# Side-chain variants of a nanobody against a Sphingomonas DUF1318 protein

The target is a DUF1318 domain-containing protein from Sphingomonas.

Target sequence: MTRALLLGGVLLLAAPGAAQTPALDAARNAGQIGERFDGYIGVASPVTPAVRSQVAAINIRRRTLYSNLAASRSATPQDVGITAGCQLLGRVGPGQAYMLLDGVWRRRGPGQPAPVPDYCG

Starting nanobody, numbered sequentially along the chain: EVQLVESGGGVVQPGRSLRLSCAASGFTFSLNVMHWVRQAPGKGLEWIGNIWPAGNTNYNPSLKSLVTISRDDSTNTLYLQMNSLRAEDTAIYYCARQDLGEDTLDYWGKGTLVTVSS

Co-folded model of the target and the binder:
Amino acid sequence: MTRALLLGGVLLLAAPGAAQTPALDAARNAGQIGERFDGYIGVASPVTPAVRSQVAAINIRRRTLYSNLAASRSATPQDVGITAGCQLLGRVGPGQAYMLLDGVWRRRGPGQPAPVPDYCG
Amino acid sequence: EVQLVESGGGVVQPGRSLRLSCAASGFTFSLNVMHWVRQAPGKGLEWIGNIWPAGNTNYNPSLKSLVTISRDDSTNTLYLQMNSLRAEDTAIYYCARQDLGEDTLDYWGKGTLVTVSS
Repeated sequence: MTRALLLGGVLLLAAPGAAQTPALDAARNAGQIGERFDGYIGVASPVTPAVRSQVAAINIRRRTLYSNLAASRSATPQDVGITAGCQLLGRVGPGQAYMLLDGVWRRRGPGQPAPVPDYCG
Repeated sequence: EVQLVESGGGVVQPGRSLRLSCAASGFTFSLNVMHWVRQAPGKGLEWIGNIWPAGNTNYNPSLKSLVTISRDDSTNTLYLQMNSLRAEDTAIYYCARQDLGEDTLDYWGKGTLVTVSS
């Protein structure tokens, strides 16, 4: 996959919905939000309304990106999201939350590899 | 194109069991969360349950003793097993795909009618 240009500011595809606010960063590090196998951020435990709104905004941008890529690739937005999820799950840090194919929230343990499913190759 | 086609409906006697099928195509069925929903005559939609790609299920608490959802990823088929059917189980039964990110239902089948009647 070519990253040719930055997403939004030219960086392509490889950019997750970057968390820029201290509150969003804190929620991610506390395991309250995390990456899902389908390419979207989920809420694993209660968060403030501000964090919930920021998650929703990121997911709207991701949906738009996946839909646009799907159109150019003759694929579905869902298949693109799952493919992006492979990359995003690879960036889950120690202690951060993630959710795989069973819908169960987990935390990446110390010394464990990033939680990339086998179907991601 | 995404397609969902339900089958297996019909007229059944009270107390009997029935298995509905939903044939899926046009997307990676094995990696999608799938749902069953029903609508009784003159009523609103009632969620029955869902099944995740790993096979785990969640059910409407009012129906969980009556229904079992399963999937066969090798044939892209979703199933709904219903037991001890009652007249109030008369409804159109729909399968639906969960929309990613929004956790709403974006594609629905046309439904299959189940009539529970003596």

The structures and binding effects described here may be plausible, but all are computed rather than measured.

## CDR1 and CDR3 against the target's helices

The first candidate, Asn32→Ser in CDR1, scores above the starting design. Asn32 only grazes the target's helical residues Gln78 and Ile82, whereas the shorter serine hydrogen-bonds to Gln78, suggesting that a small polar group fits better here. Target Gln78 also trades a hydrogen bond to the backbone of binder Gln98 for one to the backbone of binder Thr28, and binder Leu100 gains contact with target Pro77. This candidate becomes the template, the best design so far, on which the next swap is made.

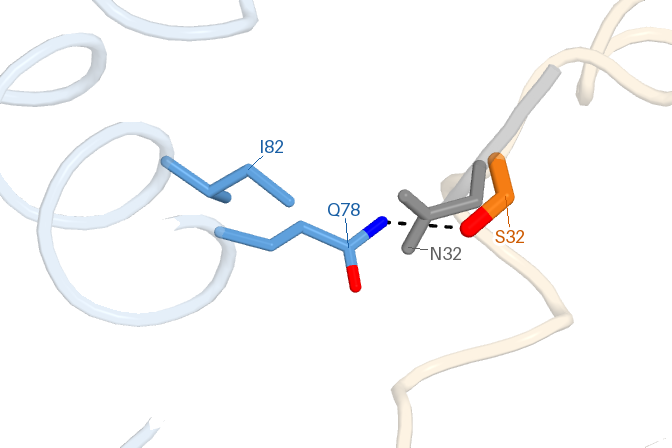
Asn32→Ser beside target Gln78 and Ile82, with the old side chain in gray, the new one in orange and the target's residues in blue. These views use one predicted model apiece and draw its polar contacts as dashes; some don't hold up in repeat predictions, and the text doesn't count them.

Leu100→Arg, in CDR3, is strongly disfavored by the calculation. In the template, the leucine rests against target Tyr40, Pro77 and Gln78, while its backbone hydrogen-bonds to target Arg63. The variant cannot be placed reliably on the target. A long, positively charged side chain may be ill suited to this partly nonpolar surface near Arg63, and the swap is dropped.

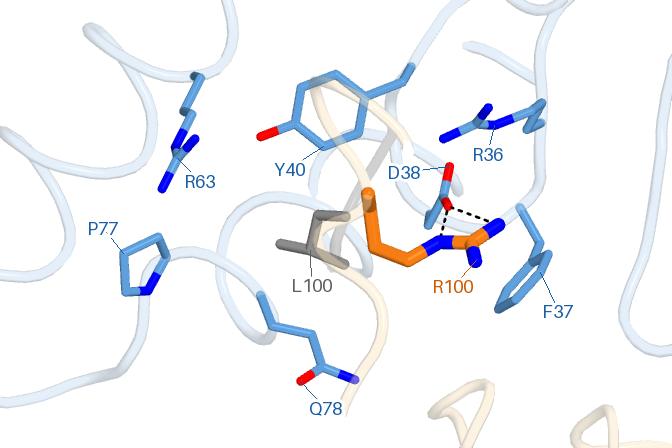
Leu100→Arg among target residues including Tyr40, Arg63, Pro77 and Gln78.

With Leu31→Phe/Leu100→Pro, the nanobody is far more likely to bind, by the model. In CDR1, Phe31 keeps the leucine's contacts with target Ile82, Leu101 and Tyr119 and also reaches target Phe37. In CDR3, Pro100 gives up the leucine's packing but preserves the backbone hydrogen bond to target Arg63. The aromatic ring may fill the hydrophobic patch more completely, and proline may stiffen its loop, although their contributions cannot be separated. Both swaps enter the template.

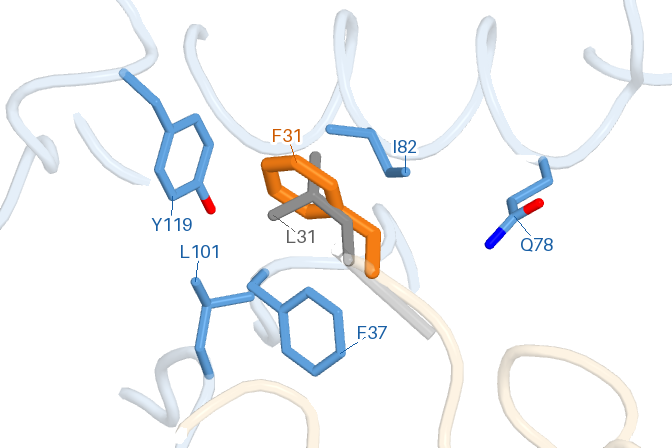
Leu31→Phe with target Phe37, Gln78, Ile82, Leu101 and Tyr119.

## The surface around target Phe37 and Leu101

The CDR2 swap Pro53→Tyr is predicted to be very harmful. The proline lies against Leu101 in a target loop, and with tyrosine in its place no dependable binding geometry emerges. The larger ring may lack room, or CDR2 may rely on proline's restricted backbone to hold its shape. The template retains Pro53.

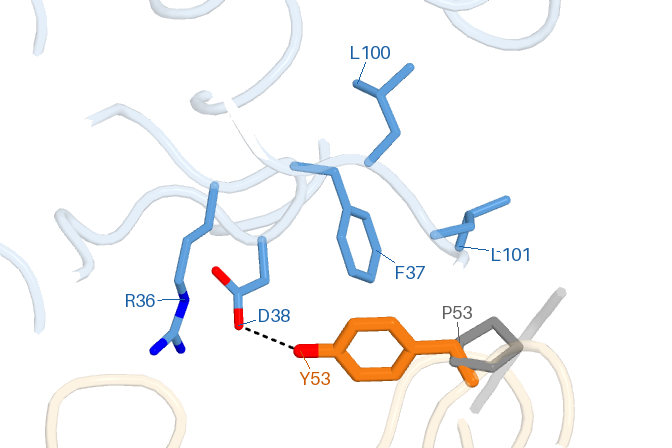
Pro53→Tyr near target Arg36, Phe37, Asp38, Leu100 and Leu101.

At the next binder position, Ala54→Gly is expected to reduce affinity sharply and is not kept. Alanine nestles against target Leu101 and Asp102, and its main chain hydrogen-bonds to that of Leu101. Glycine retains only a faint contact with that leucine, and across the interface binder Gly101 loses its backbone hydrogen bond to target Asp38. Removing the methyl group probably costs both packing and the backbone restraint that keeps the two chains aligned.

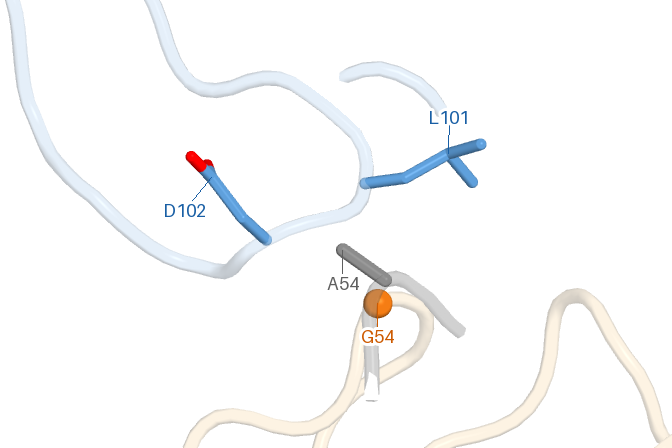
Ala54→Gly opposite target Leu101 and Asp102.

Phe31→Val scores far below the template. Where phenylalanine spans target Phe37, Ile82, Leu101 and Tyr119, the short, branched valine reaches only Ile82, and a new hydrogen bond between binder Thr28 and target Thr76 does not compensate. Valine, leucine and phenylalanine are all hydrophobic, so reach appears to matter here as well as nonpolar character. Phe31 stays.

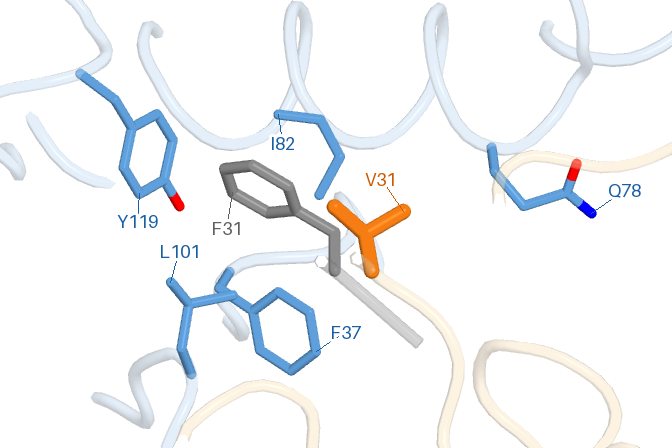
Phe31→Val shown with target Phe37, Gln78, Ile82, Leu101 and Tyr119.

## Target Asp79, Arg63 and the loops facing CDR2

The calculation favors Thr28→Asn/Asp99→Lys/Glu102→Tyr, and all three swaps are carried forward. In CDR1, Asn28 preserves threonine's hydrogen bond to target Asp79 and its backbone bond to target Gln78, and adds packing against Gln78. In CDR3, Lys99 and Tyr102 lean on target Arg63 where the acidic residues formed salt bridges, and the lysine brings a like charge close to it. The added packing may outweigh the poorer electrostatics, but the contacts do not clearly explain the gain, and no single swap can be credited.

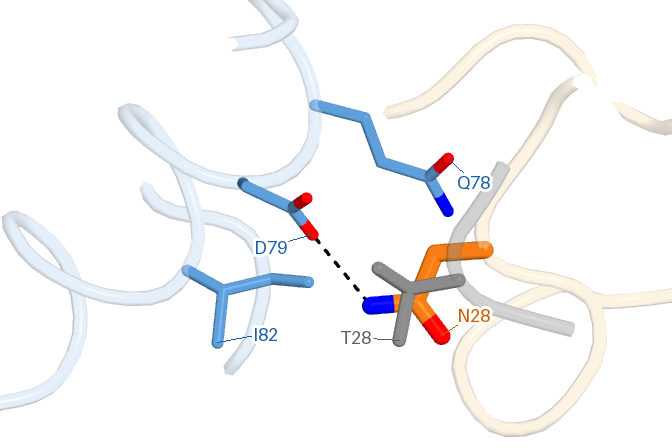
Thr28→Asn alongside target Gln78, Asp79 and Ile82.

Trp52→Ser/Pro53→Trp leaves the nanobody much less likely to bind, by the model. The template's Trp52 covers target Phe37, Met99, Asp102 and Gly103, while its Pro53 meets target Phe37 and Leu101. The candidate has no well-defined placement and is set aside. Shifting the tryptophan one position along CDR2 apparently fails to reproduce this fit, though either swap could be responsible.

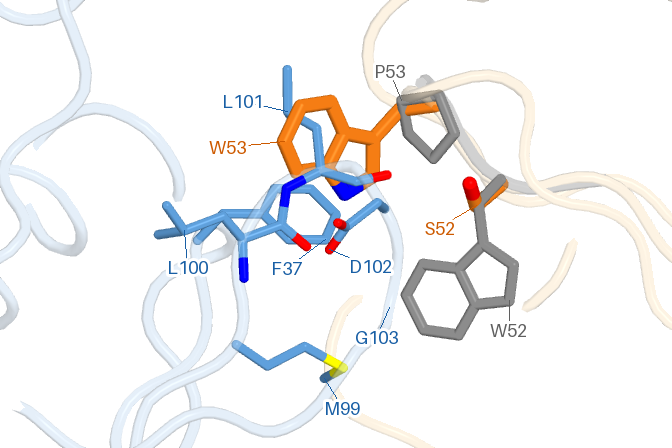
Trp52→Ser/Pro53→Trp laid onto the template's pose, with target residues including Phe37, Met99, Leu101 and Asp102.

Asn28→Asp is predicted to be harmful. The backbone hydrogen bond to target Gln78 survives, but the packing on that residue and the hydrogen bond to target Asp79 disappear. Aspartate is nearly the same shape as asparagine, so the likely cause is chemical: an amide that can donate a hydrogen bond becomes a carboxylate beside another negative charge. The template keeps Asn28.

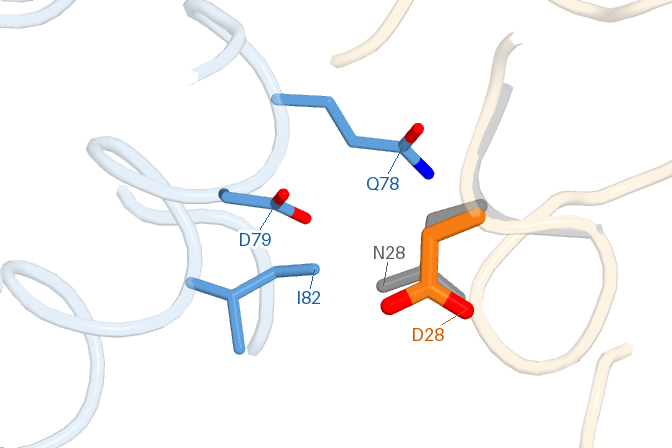
Asn28→Asp with target Gln78, Asp79 and Ile82.

Tyr102→Glu, which restores the starting residue in CDR3, is expected to enhance affinity and joins the template. Tyrosine merely rests on target Arg63, whereas glutamate forms a salt bridge with it. The gain could come from pairing the charges or from removing a bulky ring. It also suggests that the earlier triple swap owes its advantage to binder Asn28, Lys99 or both.

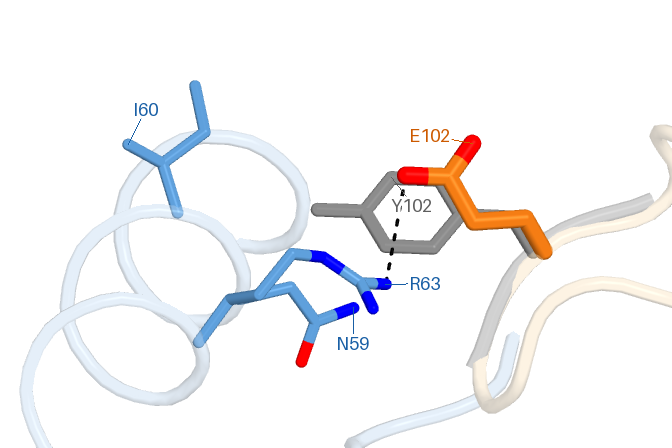
Tyr102→Glu near target Asn59, Ile60 and Arg63.

At the same position, Glu102→Thr is predicted to be harmless, scoring about level with the template. Threonine hardly reaches target Arg63, so the salt bridge is lost at no evident cost. Charge pairing therefore seems to contribute little here, and glutamate's advantage over tyrosine may lie mainly in its lack of a large ring. With no gain from the swap, Glu102 remains.

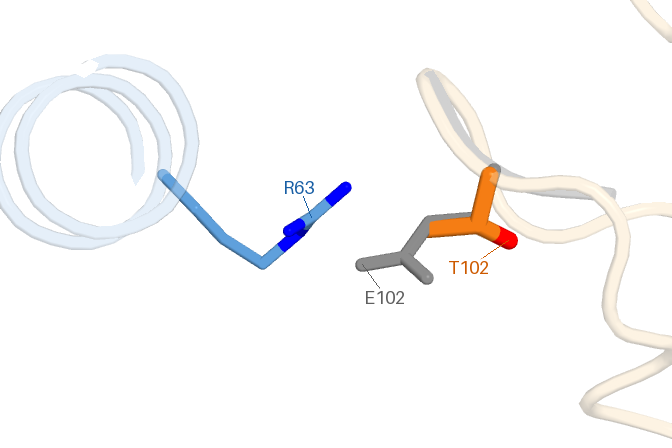
Glu102→Thr and target Arg63.

## Contacts across the three CDRs

Asn56→Ser/Arg97→Thr scores far below the template and is not adopted. In CDR2, Ser56 still hydrogen-bonds to the backbone of target Asp102 but lacks asparagine's packing against it. In CDR3, Arg97 only brushes target Gln78, and Thr97 makes no lasting contact. Binder Lys99 also leaves target Arg63, while binder Pro100 and Glu102 gain packing on target Asp38 and Arg63, respectively. These modest changes do not readily explain so large a loss; Arg97 might help shape CDR3, but neither swap is tested alone.

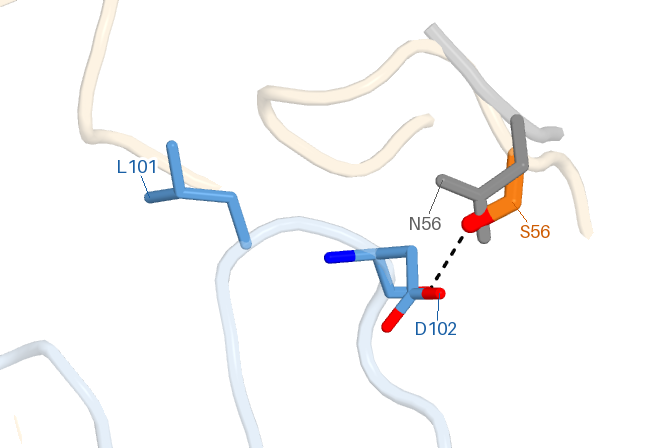
Asn56→Ser beside target Leu101 and Asp102.

The calculation strongly disfavors Ser32→Leu/Trp52→Asn, so the template is unchanged. The swaps remove the hydroxyl at the binder's contact with target Gln78 and the broad ring that lies over target Phe37, Met99, Asp102 and Gly103. No trustworthy complex is obtained. Leucine may crowd a site suited to serine, and asparagine may be too small and polar to replace tryptophan, but the two effects are confounded.

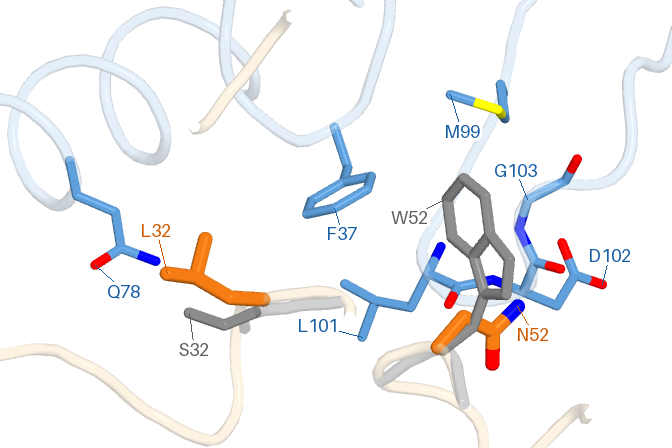
Ser32→Leu/Trp52→Asn laid onto the template's pose, with target residues including Phe37, Gln78, Met99 and Asp102.

For Asn28→Leu/Phe31→Tyr/Trp52→Ile, a large reduction in affinity is expected, and none of the swaps is retained. The candidate's position on the target is uncertain, leaving only chemical inference. Leu28 has no side-chain donor for target Asp79, Tyr31 brings a hydroxyl to the hydrophobic patch around target Ile82, and Ile52 lacks tryptophan's flat surface. Any of these could contribute.

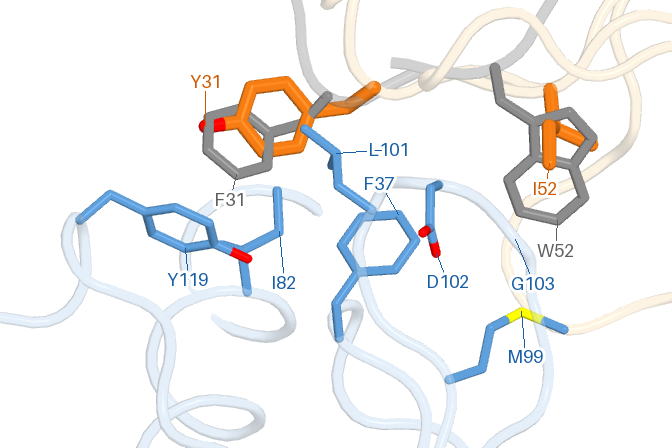
Phe31→Tyr/Trp52→Ile among target residues including Phe37, Ile82, Met99, Leu101 and Tyr119.

The Ser32→Gly/Glu102→His candidate is less likely to bind, by the model, and does not replace the template. Gly32 loses the hydrogen bond to target Gln78, and binder Asn28 no longer packs against that residue. His102 makes only marginal contact with target Arg63 in place of the salt bridge. Since threonine also forgoes that bridge without penalty, the missing serine is the likelier cause, although histidine may carry a cost of its own.

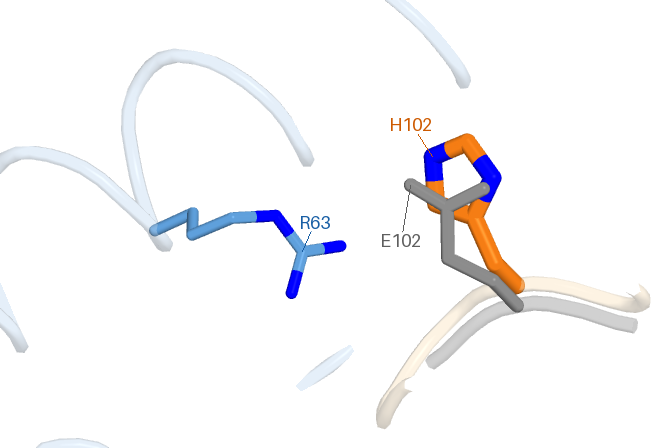
Glu102→His next to target Arg63.

Pro53→Trp/Lys99→Gln is predicted to be severely harmful and is discarded. In the template, Pro53 touches target Phe37 and Leu101, and Lys99 lies along target Arg63. Glutamine would remove the like-charge pairing, yet the candidate adopts no convincing bound arrangement. The result resembles that of tyrosine at binder position 53 and is consistent with a poor fit for large aromatics there, without excluding a role for Gln99.

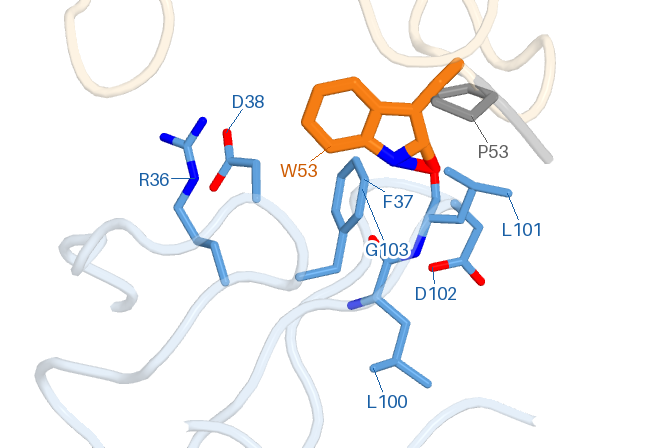
Pro53→Trp with target residues including Arg36, Phe37, Asp38 and Leu101.

## The interface as a whole

The best design overall is the template formed by Tyr102→Glu. It differs from the start by Thr28→Asn/Leu31→Phe/Asn32→Ser/Asp99→Lys/Leu100→Pro, scores far above it, and has a confidently predicted interface.

Its sequence is: EVQLVESGGGVVQPGRSLRLSCAASGFNFSFSVMHWVRQAPGKGLEWIGNIWPAGNTNYNPSLKSLVTISRDDSTNTLYLQMNSLRAEDTAIYYCARQKPGEDTLDYWGKGTLVTVSS

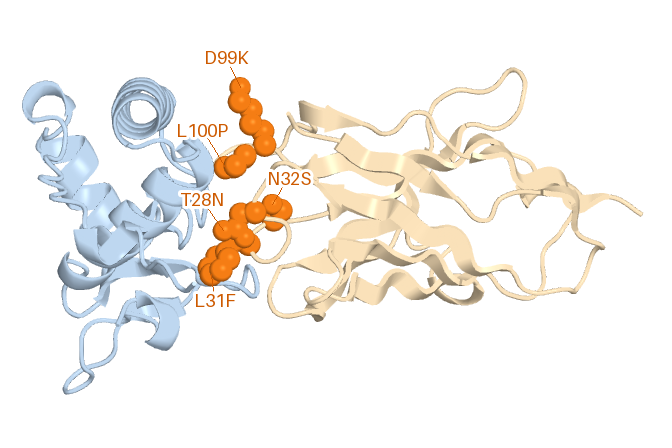
The whole final complex, with the target in pale blue, the binder in pale orange and the side chains that differ from the start as orange spheres.

The predictions favor a binder that closely covers the hydrophobic surface around target Phe37, Ile82, Leu101 and Tyr119. Binder position 31 calls for a large nonpolar side chain such as phenylalanine, while CDR2 does best with compact Pro53 and with Ala54, whose backbone pairs with that of target Leu101. Binder Trp52 and Asn56 also appear worth keeping, as does Arg97, although each is replaced only alongside other swaps.

Against target Gln78 and Asp79, the calculation prefers small, neutral hydrogen-bonding residues, namely binder Asn28 and Ser32. Near target Arg63 and Asp38, CDR3 makes backbone hydrogen bonds through Pro100 and Gly101, and complementary charge seems less important: Lys99 is accommodated, and position 102 accepts glutamate or threonine.

The predictions argue against shrinking binder position 31 to valine or 54 to glycine, and against placing a bulky aromatic at 53, tyrosine at 102, arginine at 100 or a negative charge at 28 beside target Asp79.